The target was a stress responsive protein from Flavobacteriaceae.

Target sequence: METTEAACLGRFAHNVYFWFKEPNNEAHRQQMMASCRTLARESQYIQTVHIGTPALSDRDVVDDSFTFSWVVTFANAADQAAYQTEPVHLKFIEEASHLWEKVLVYDSEEINIP

Starting minibinder sequence: SIKLLGAKPKNKKGTWLAIFFEVNGKDIEVDVVWIPELKGAIAFVWEGNELKFLKLIKQDRLPSEKEMIKIAEEAIEEMLEGKPLVQQN

Modelled complex:
Amino acid sequence: METTEAACLGRFAHNVYFWFKEPNNEAHRQQMMASCRTLARESQYIQTVHIGTPALSDRDVVDDSFTFSWVVTFANAADQAAYQTEPVHLKFIEEASHLWEKVLVYDSEEINIP
Amino acid sequence: SIKLLGAKPKNKKGTWLAIFFEVNGKDIEVDVVWIPELKGAIAFVWEGNELKFLKLIKQDRLPSEKEMIKIAEEAIEEMLEGKPLVQQN
């Protein structure tokens, strides 16, 4: 696998935070995890993925109120746009969206550091 | 009030339309995406980066831009009625 070369990966970051209607429902958490793993495995555009839960902190500046985070990278903005209409991505929404109460999205691009 | 401000295709296939509204003084974007594999469409209602409403719709054929705008208006109306974040019809 050729993805160990850091300069070629992850120039576009797509970060999504989900709050569930029932965050303590274990079956809902398992469903979300399964749907996220399928999306991560089958998408042709995702380069790296981190599927997470809050890292609990007693620091007030750390927001730990979300249920799941979906942190993925793409080669560029065009690949992220193509991902948005991938059948597997739309299937993910169909399967899992009934779990969600709130969703926030942050997109960013890698800074060119000389 | 719901005021249509404009619409912009997001791809050449015409399967993803971004539709811009002013709703009770707020800027709202609705993305309507047709999904042939699922025989359906999804309307995503955004205020900034926050998803405010999502609607799953049975749709056997590619909707026209006019039909997508109608889908978007109906999704906004349902959101304003206080329906849960996700609605399936």

Every structure and every effect on binding described here was predicted by computation, and none was measured.

The first trial changed two binder loop residues, Asn49 to Tyr and Leu85 to Tyr. Asn49 had hydrogen-bonded to the backbone of target Val105 through both its own backbone and its side chain, while Leu85 had rested against target Trp100 and Glu101. The result was a large predicted loss. The variant could not be placed reliably on the target, so its contacts offered no explanation.

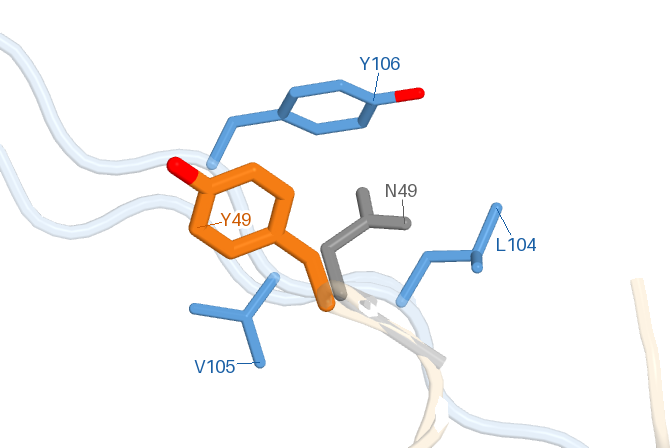
Asn49 to Tyr is overlaid on the earlier pose near target Leu104, Val105 and Tyr106, with the old side chain gray, the new one orange and target residues blue. Here and below, any dashes link polar atoms that lie close in one sampled model; the text follows the consensus of the predictions, so the two can differ.

Trial 2 changed Ile35 to Tyr in the binder's third strand, where the isoleucine had touched Leu90 on a target helix. This brought a large predicted gain and became the running best. Tyr35 kept the Leu90 contact, reached target Thr85 and Glu86, and hydrogen-bonded to His89 and the backbone of Gln84. The ring probably preserved the nonpolar packing while carrying a hydroxyl to polar partners that isoleucine could not use.

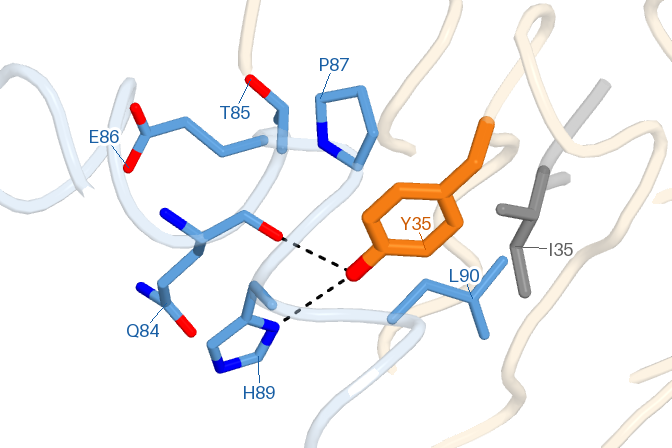
Ile35 to Tyr is shown with target Gln84, Thr85, Glu86, His89 and Leu90.

Trial 3 paired Val33 to Ile with Ile42 to Phe, on neighboring binder strands. Val33 had contacted target Thr85, and Ile42 had lain against target Leu90 and Ile93. A large predicted loss followed. Phe42 kept the same partners, but Ile33 only grazed Gln84 and Thr85, and binder Tyr35, Leu38 and Leu54 each lost some packing. Enlarging both side chains may have disturbed how the sheet sat on the helix.

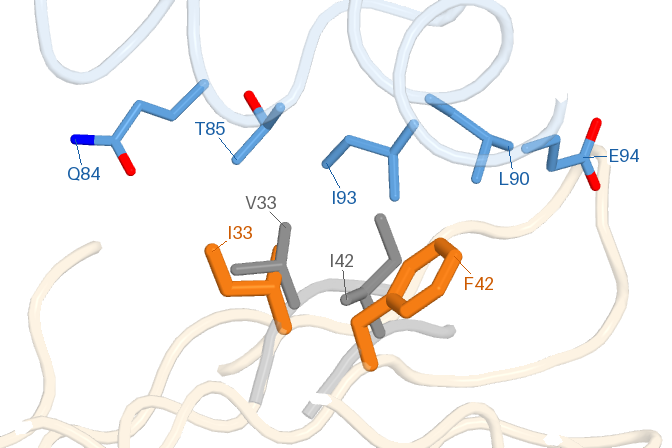
Val33 to Ile and Ile42 to Phe are shown with target Gln84, Thr85, Leu90 and Ile93.

In trial 4, Tyr35 to Leu and Asn49 to Val replaced the side chains that had hydrogen-bonded to target Gln84 and His89 and to target Val105, respectively. The predicted loss was large. Leu35 touched target Thr85 and Leu90, while Val49 kept the backbone pairing with Val105 and leaned on target Tyr106. Nonpolar contact apparently did not repay the missing side-chain hydrogen bonds, though the cost could not be divided between the mutations.

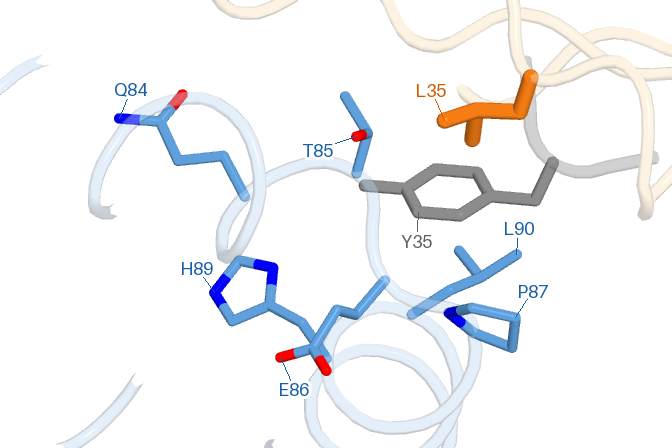
Tyr35 to Leu is shown with target Gln84, Thr85, His89 and Leu90.

Trial 5 combined Glu37 to Phe with Leu85 to Arg, both in binder loops. Glu37 had sat against target Pro87, and Leu85 against target Trp100 and Glu101. Together they produced a large predicted loss. No dependable binding arrangement emerged, leaving it unclear whether the new ring, the altered charges or both were responsible.

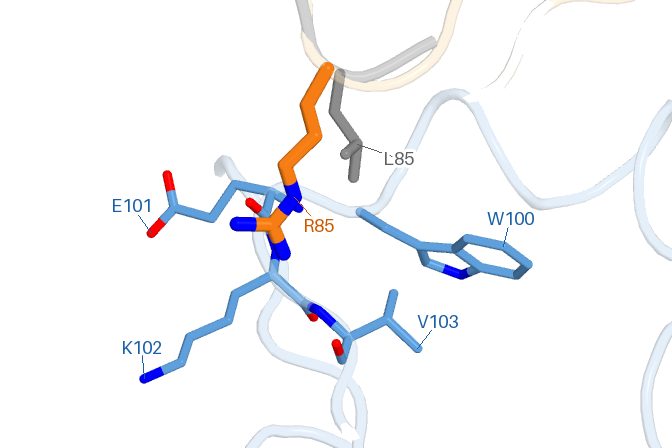
Leu85 to Arg is overlaid on the earlier pose near target Trp100, Glu101, Lys102 and Val103.

Trial 6 made the mutations Tyr35 to Gln and Glu37 to Arg. The tyrosine had spanned the target surface from Gln84 to Leu90, with the glutamate beside it on Pro87. This pair gave a large predicted loss, and the binder's position became uncertain. Removing the ring or reversing the nearby charge could each have contributed.

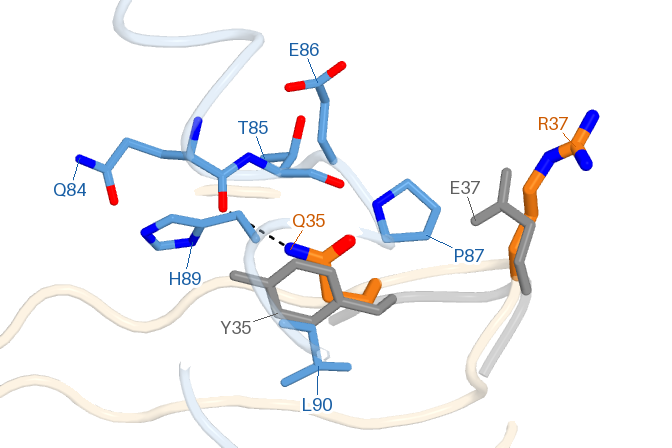
Tyr35 to Gln and Glu37 to Arg are shown with target Gln84, Pro87, His89 and Leu90.

Trial 7 changed only Asn49 to Tyr, at the binder residue bonded to the backbone of target Val105. It led to a large predicted loss, with no well-defined complex. This mutation could therefore have accounted for the first trial's result, although that did not clear Tyr85. A tyrosine was probably too long to reproduce asparagine's close hydrogen bond to the target strand.

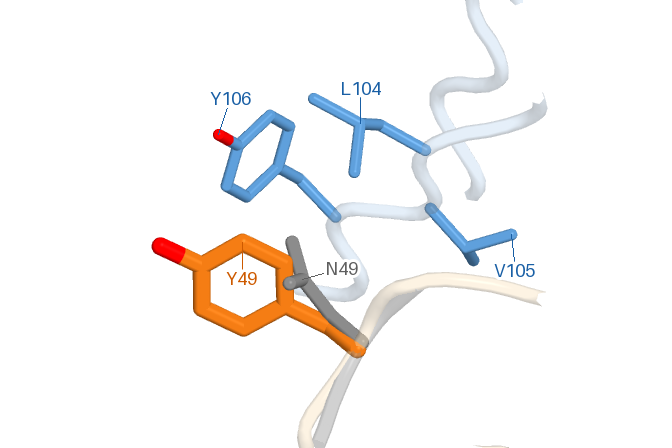
Asn49 to Tyr is shown with target Leu104, Val105 and Tyr106.

In trial 8, Tyr35 to Met came with Leu85 to His. The former residues had engaged separate target patches, the tyrosine around Gln84, His89 and Leu90, and the leucine at Trp100 and Glu101. The outcome was a large predicted loss, and the modelled placement was too doubtful to interpret. Methionine lacks tyrosine's hydroxyl and histidine is more polar than leucine, so either might have mattered.

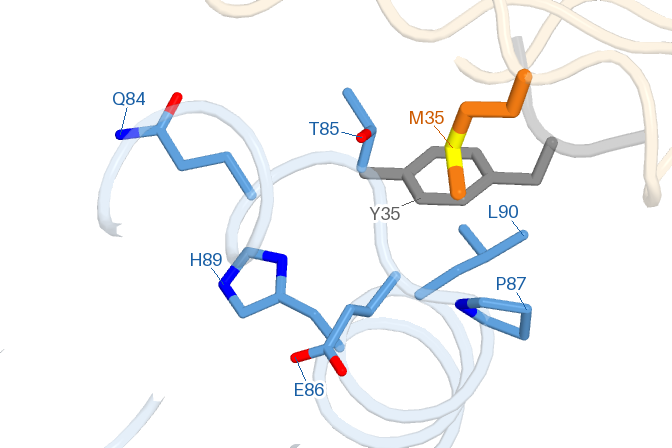
Tyr35 to Met is shown with target Gln84, Thr85, His89 and Leu90.

Trial 9 changed Asn49 to Thr, exchanging the amide that bonded to target Val105 for a small hydroxyl-bearing side chain. A large predicted loss resulted, and the binder found no settled position. Since both a bulky and a small replacement had fared badly alone, the site seemed to depend on asparagine's particular reach and hydrogen-bonding geometry, or on the loop shape it allows.

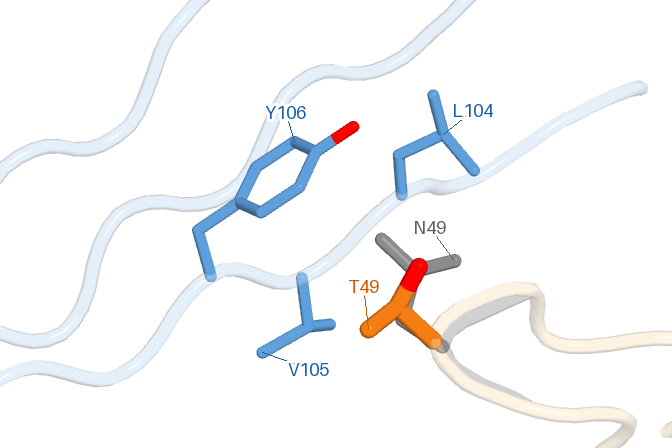
Asn49 to Thr is shown with target Leu104, Val105 and Tyr106.

Trial 10 altered the binder's fifth strand with Glu50 to Arg and Leu51 to Val. Glu50 had lain against target Leu104, while Leu51 had both packed against target Val103 and paired with its backbone. The variant showed a large predicted loss. Its contacts could not be established, so disruption of the strand pairing remained only a plausible cause.

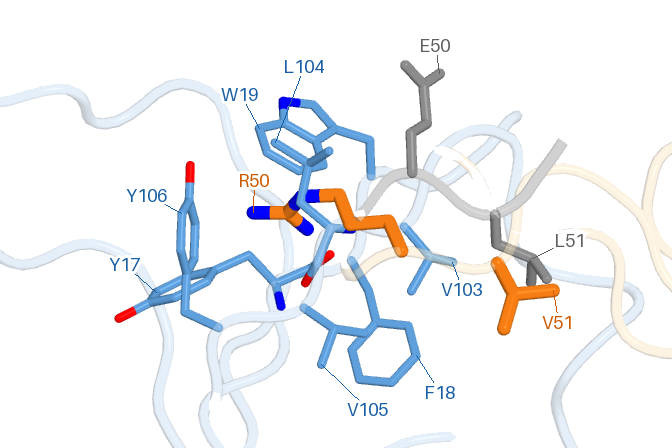
Glu50 to Arg and Leu51 to Val are overlaid on the earlier pose near target Tyr17 to Trp19 and Val103 to Tyr106.

Trial 11 joined Tyr35 to Ser with Gly40 to Arg. Tyr35 had held its hydrogen bonds to target Gln84 and His89, whereas Gly40, in the binder's fourth strand, had hardly reached target Leu90. The pair yielded a predicted gain, and both mutations entered the running best. Ser35 only brushed Leu90, but Arg40 lay against target Glu94 and formed a salt bridge with it. Binder Leu38 traded target Pro87 for Glu94, and binder Trp16 and Val33 picked up target Thr85 and Leu90, respectively. The charge pair and repacking probably outweighed the lost tyrosine contacts, although neither mutation was made alone.

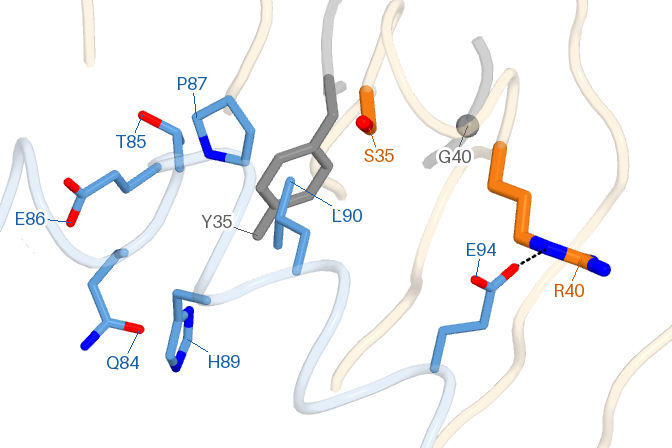
Tyr35 to Ser and Gly40 to Arg are shown with target Gln84, His89, Leu90 and Glu94.

Trial 12 introduced Glu50 to Thr and Val86 to Ile, at binder strand positions that had touched target Leu104 and Ser97, respectively. There was a large predicted loss. Ile86 kept Ser97 and added target His98, while Thr50 merely skimmed target Lys102 through Leu104. Threonine may have been too short to cover Leu104, but a cost from the larger Ile86 could not be excluded.

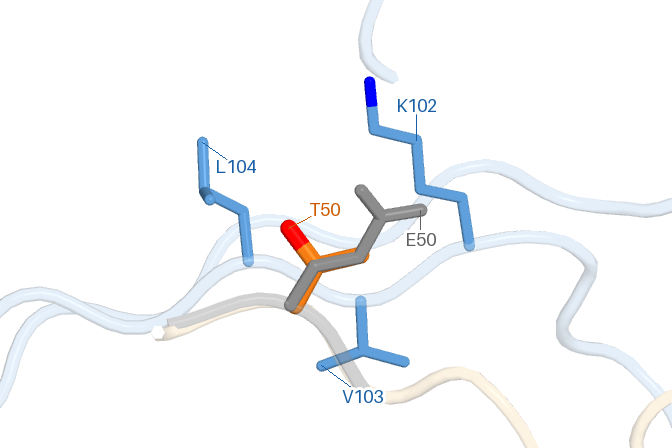
Glu50 to Thr is shown with target Lys102, Val103 and Leu104.

Trial 13 changed Arg40 to Asn, at the binder's salt bridge to target Glu94. The mutation caused a predicted loss. Asn40 still hydrogen-bonded to Glu94, but the charge pairing and packing were gone. This single change suggested that arginine's positive charge and length suited the glutamate better than a short, neutral partner did.

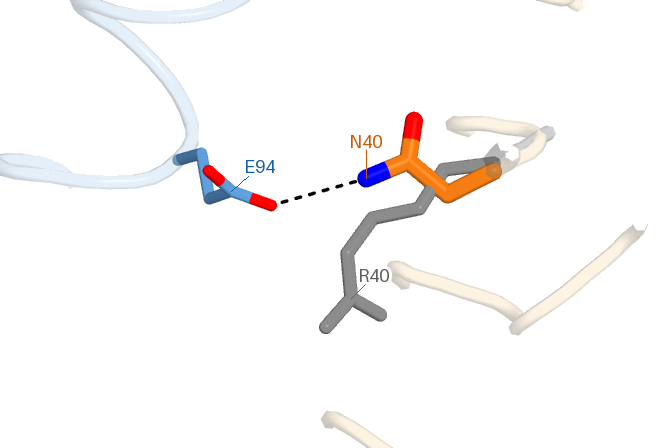
Arg40 to Asn is shown with target Glu94.

Trial 14 combined Glu37 to Ala with Asn49 to Ile, in the binder loops that had met target Pro87 and Val105, respectively. The predicted loss was a large one. Ala37 made no lasting contact, and Ile49, like the earlier valine, retained the backbone pairing and touched target Tyr106. The missing amide hydrogen bond was again a likely cause, possibly compounded by losing Pro87.

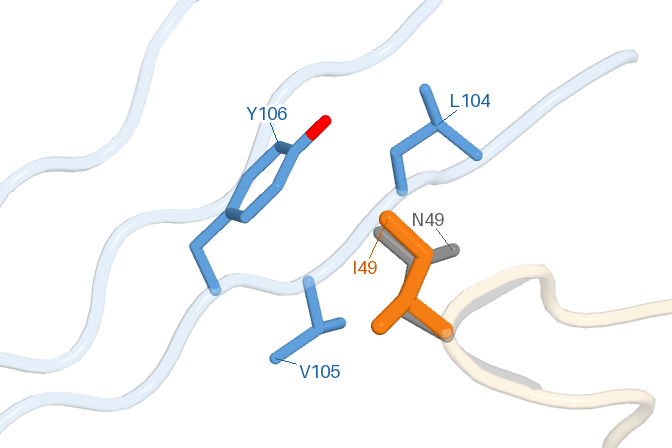
Asn49 to Ile is shown with target Leu104, Val105 and Tyr106.

Trial 15 made Ile42 to Phe on its own, where the isoleucine in the running best had packed only against target Leu90. A predicted gain made this variant the running best. Phe42 spread across target Leu90, Ile93 and Glu94, while binder Leu38 and Leu54 let go of Glu94 and Ile93, respectively. The larger side chain seemed to fit this helix face better. That cast suspicion on Ile33 in trial 3, though binder positions 35 and 40 had also changed since then.

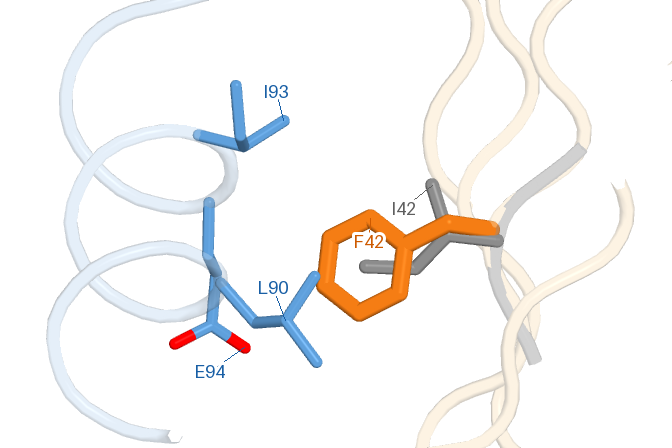
Ile42 to Phe is shown with target Leu90, Ile93 and Glu94.

Trial 16 changed Phe42 to Leu, removing the ring that had covered target Leu90, Ile93 and Glu94. Predicted binding was essentially unchanged, and the running best kept Phe42. Leu42 packed only against Ile93, but binder Leu38 regained Glu94. An aromatic ring thus appeared unnecessary. Reaching Ile93, which both phenylalanine and leucine did in this background, may have mattered more.

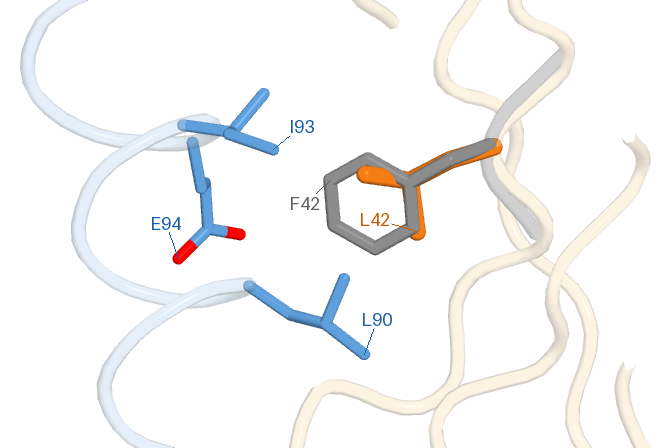
Phe42 to Leu is shown with target Leu90, Ile93 and Glu94.

The best design overall came from trial 15 and differed from the start by Ile35 to Ser, Gly40 to Arg and Ile42 to Phe. It showed a large predicted gain over the start, with a confidently modelled interface.

Final sequence: SIKLLGAKPKNKKGTWLAIFFEVNGKDIEVDVVWSPELKRAFAFVWEGNELKFLKLIKQDRLPSEKEMIKIAEEAIEEMLEGKPLVQQN

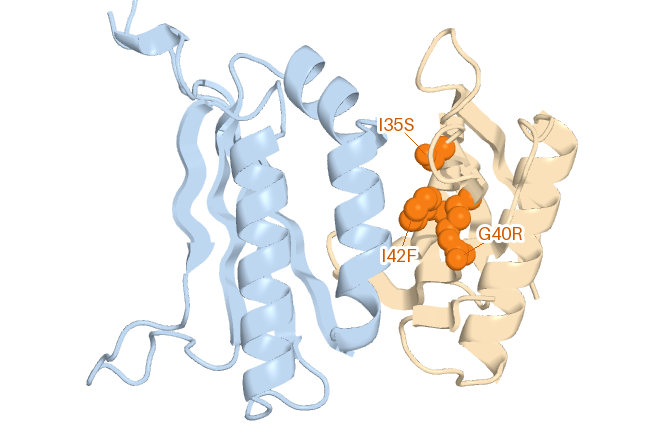
The final complex is shown with the target pale blue, the binder pale orange and the changed side chains Ser35, Arg40 and Phe42 as orange spheres.

The predictions favored a binder that held both the target's strand at Val103 to Val105 and its helix face at Leu90, Ile93 and Glu94. Along the strand, binder Asn49 and Leu51 supplied the backbone pairing, and Asn49 was the clearest side chain to preserve. Tyrosine and threonine there each gave large predicted losses, as did pairs containing valine or isoleucine. Binder Glu37, Glu50, Leu51 and Leu85 also looked safest unchanged, as did Val33 and Val86, although all were altered only in paired mutations.

On the helix, the predictions favored a long, positive side chain at binder position 40 opposite target Glu94, and phenylalanine or leucine at position 42 reaching target Ile93. Tyrosine at binder position 35 was much preferred to isoleucine, yet serine served when Arg40 was present, and Tyr35 with Arg40 remained untested. Binder Trp16, Phe44 and Trp46 added aromatic packing but were never varied. The changes the predictions most directly argued against were removing the amide at position 49 and putting a short, neutral residue in place of Arg40.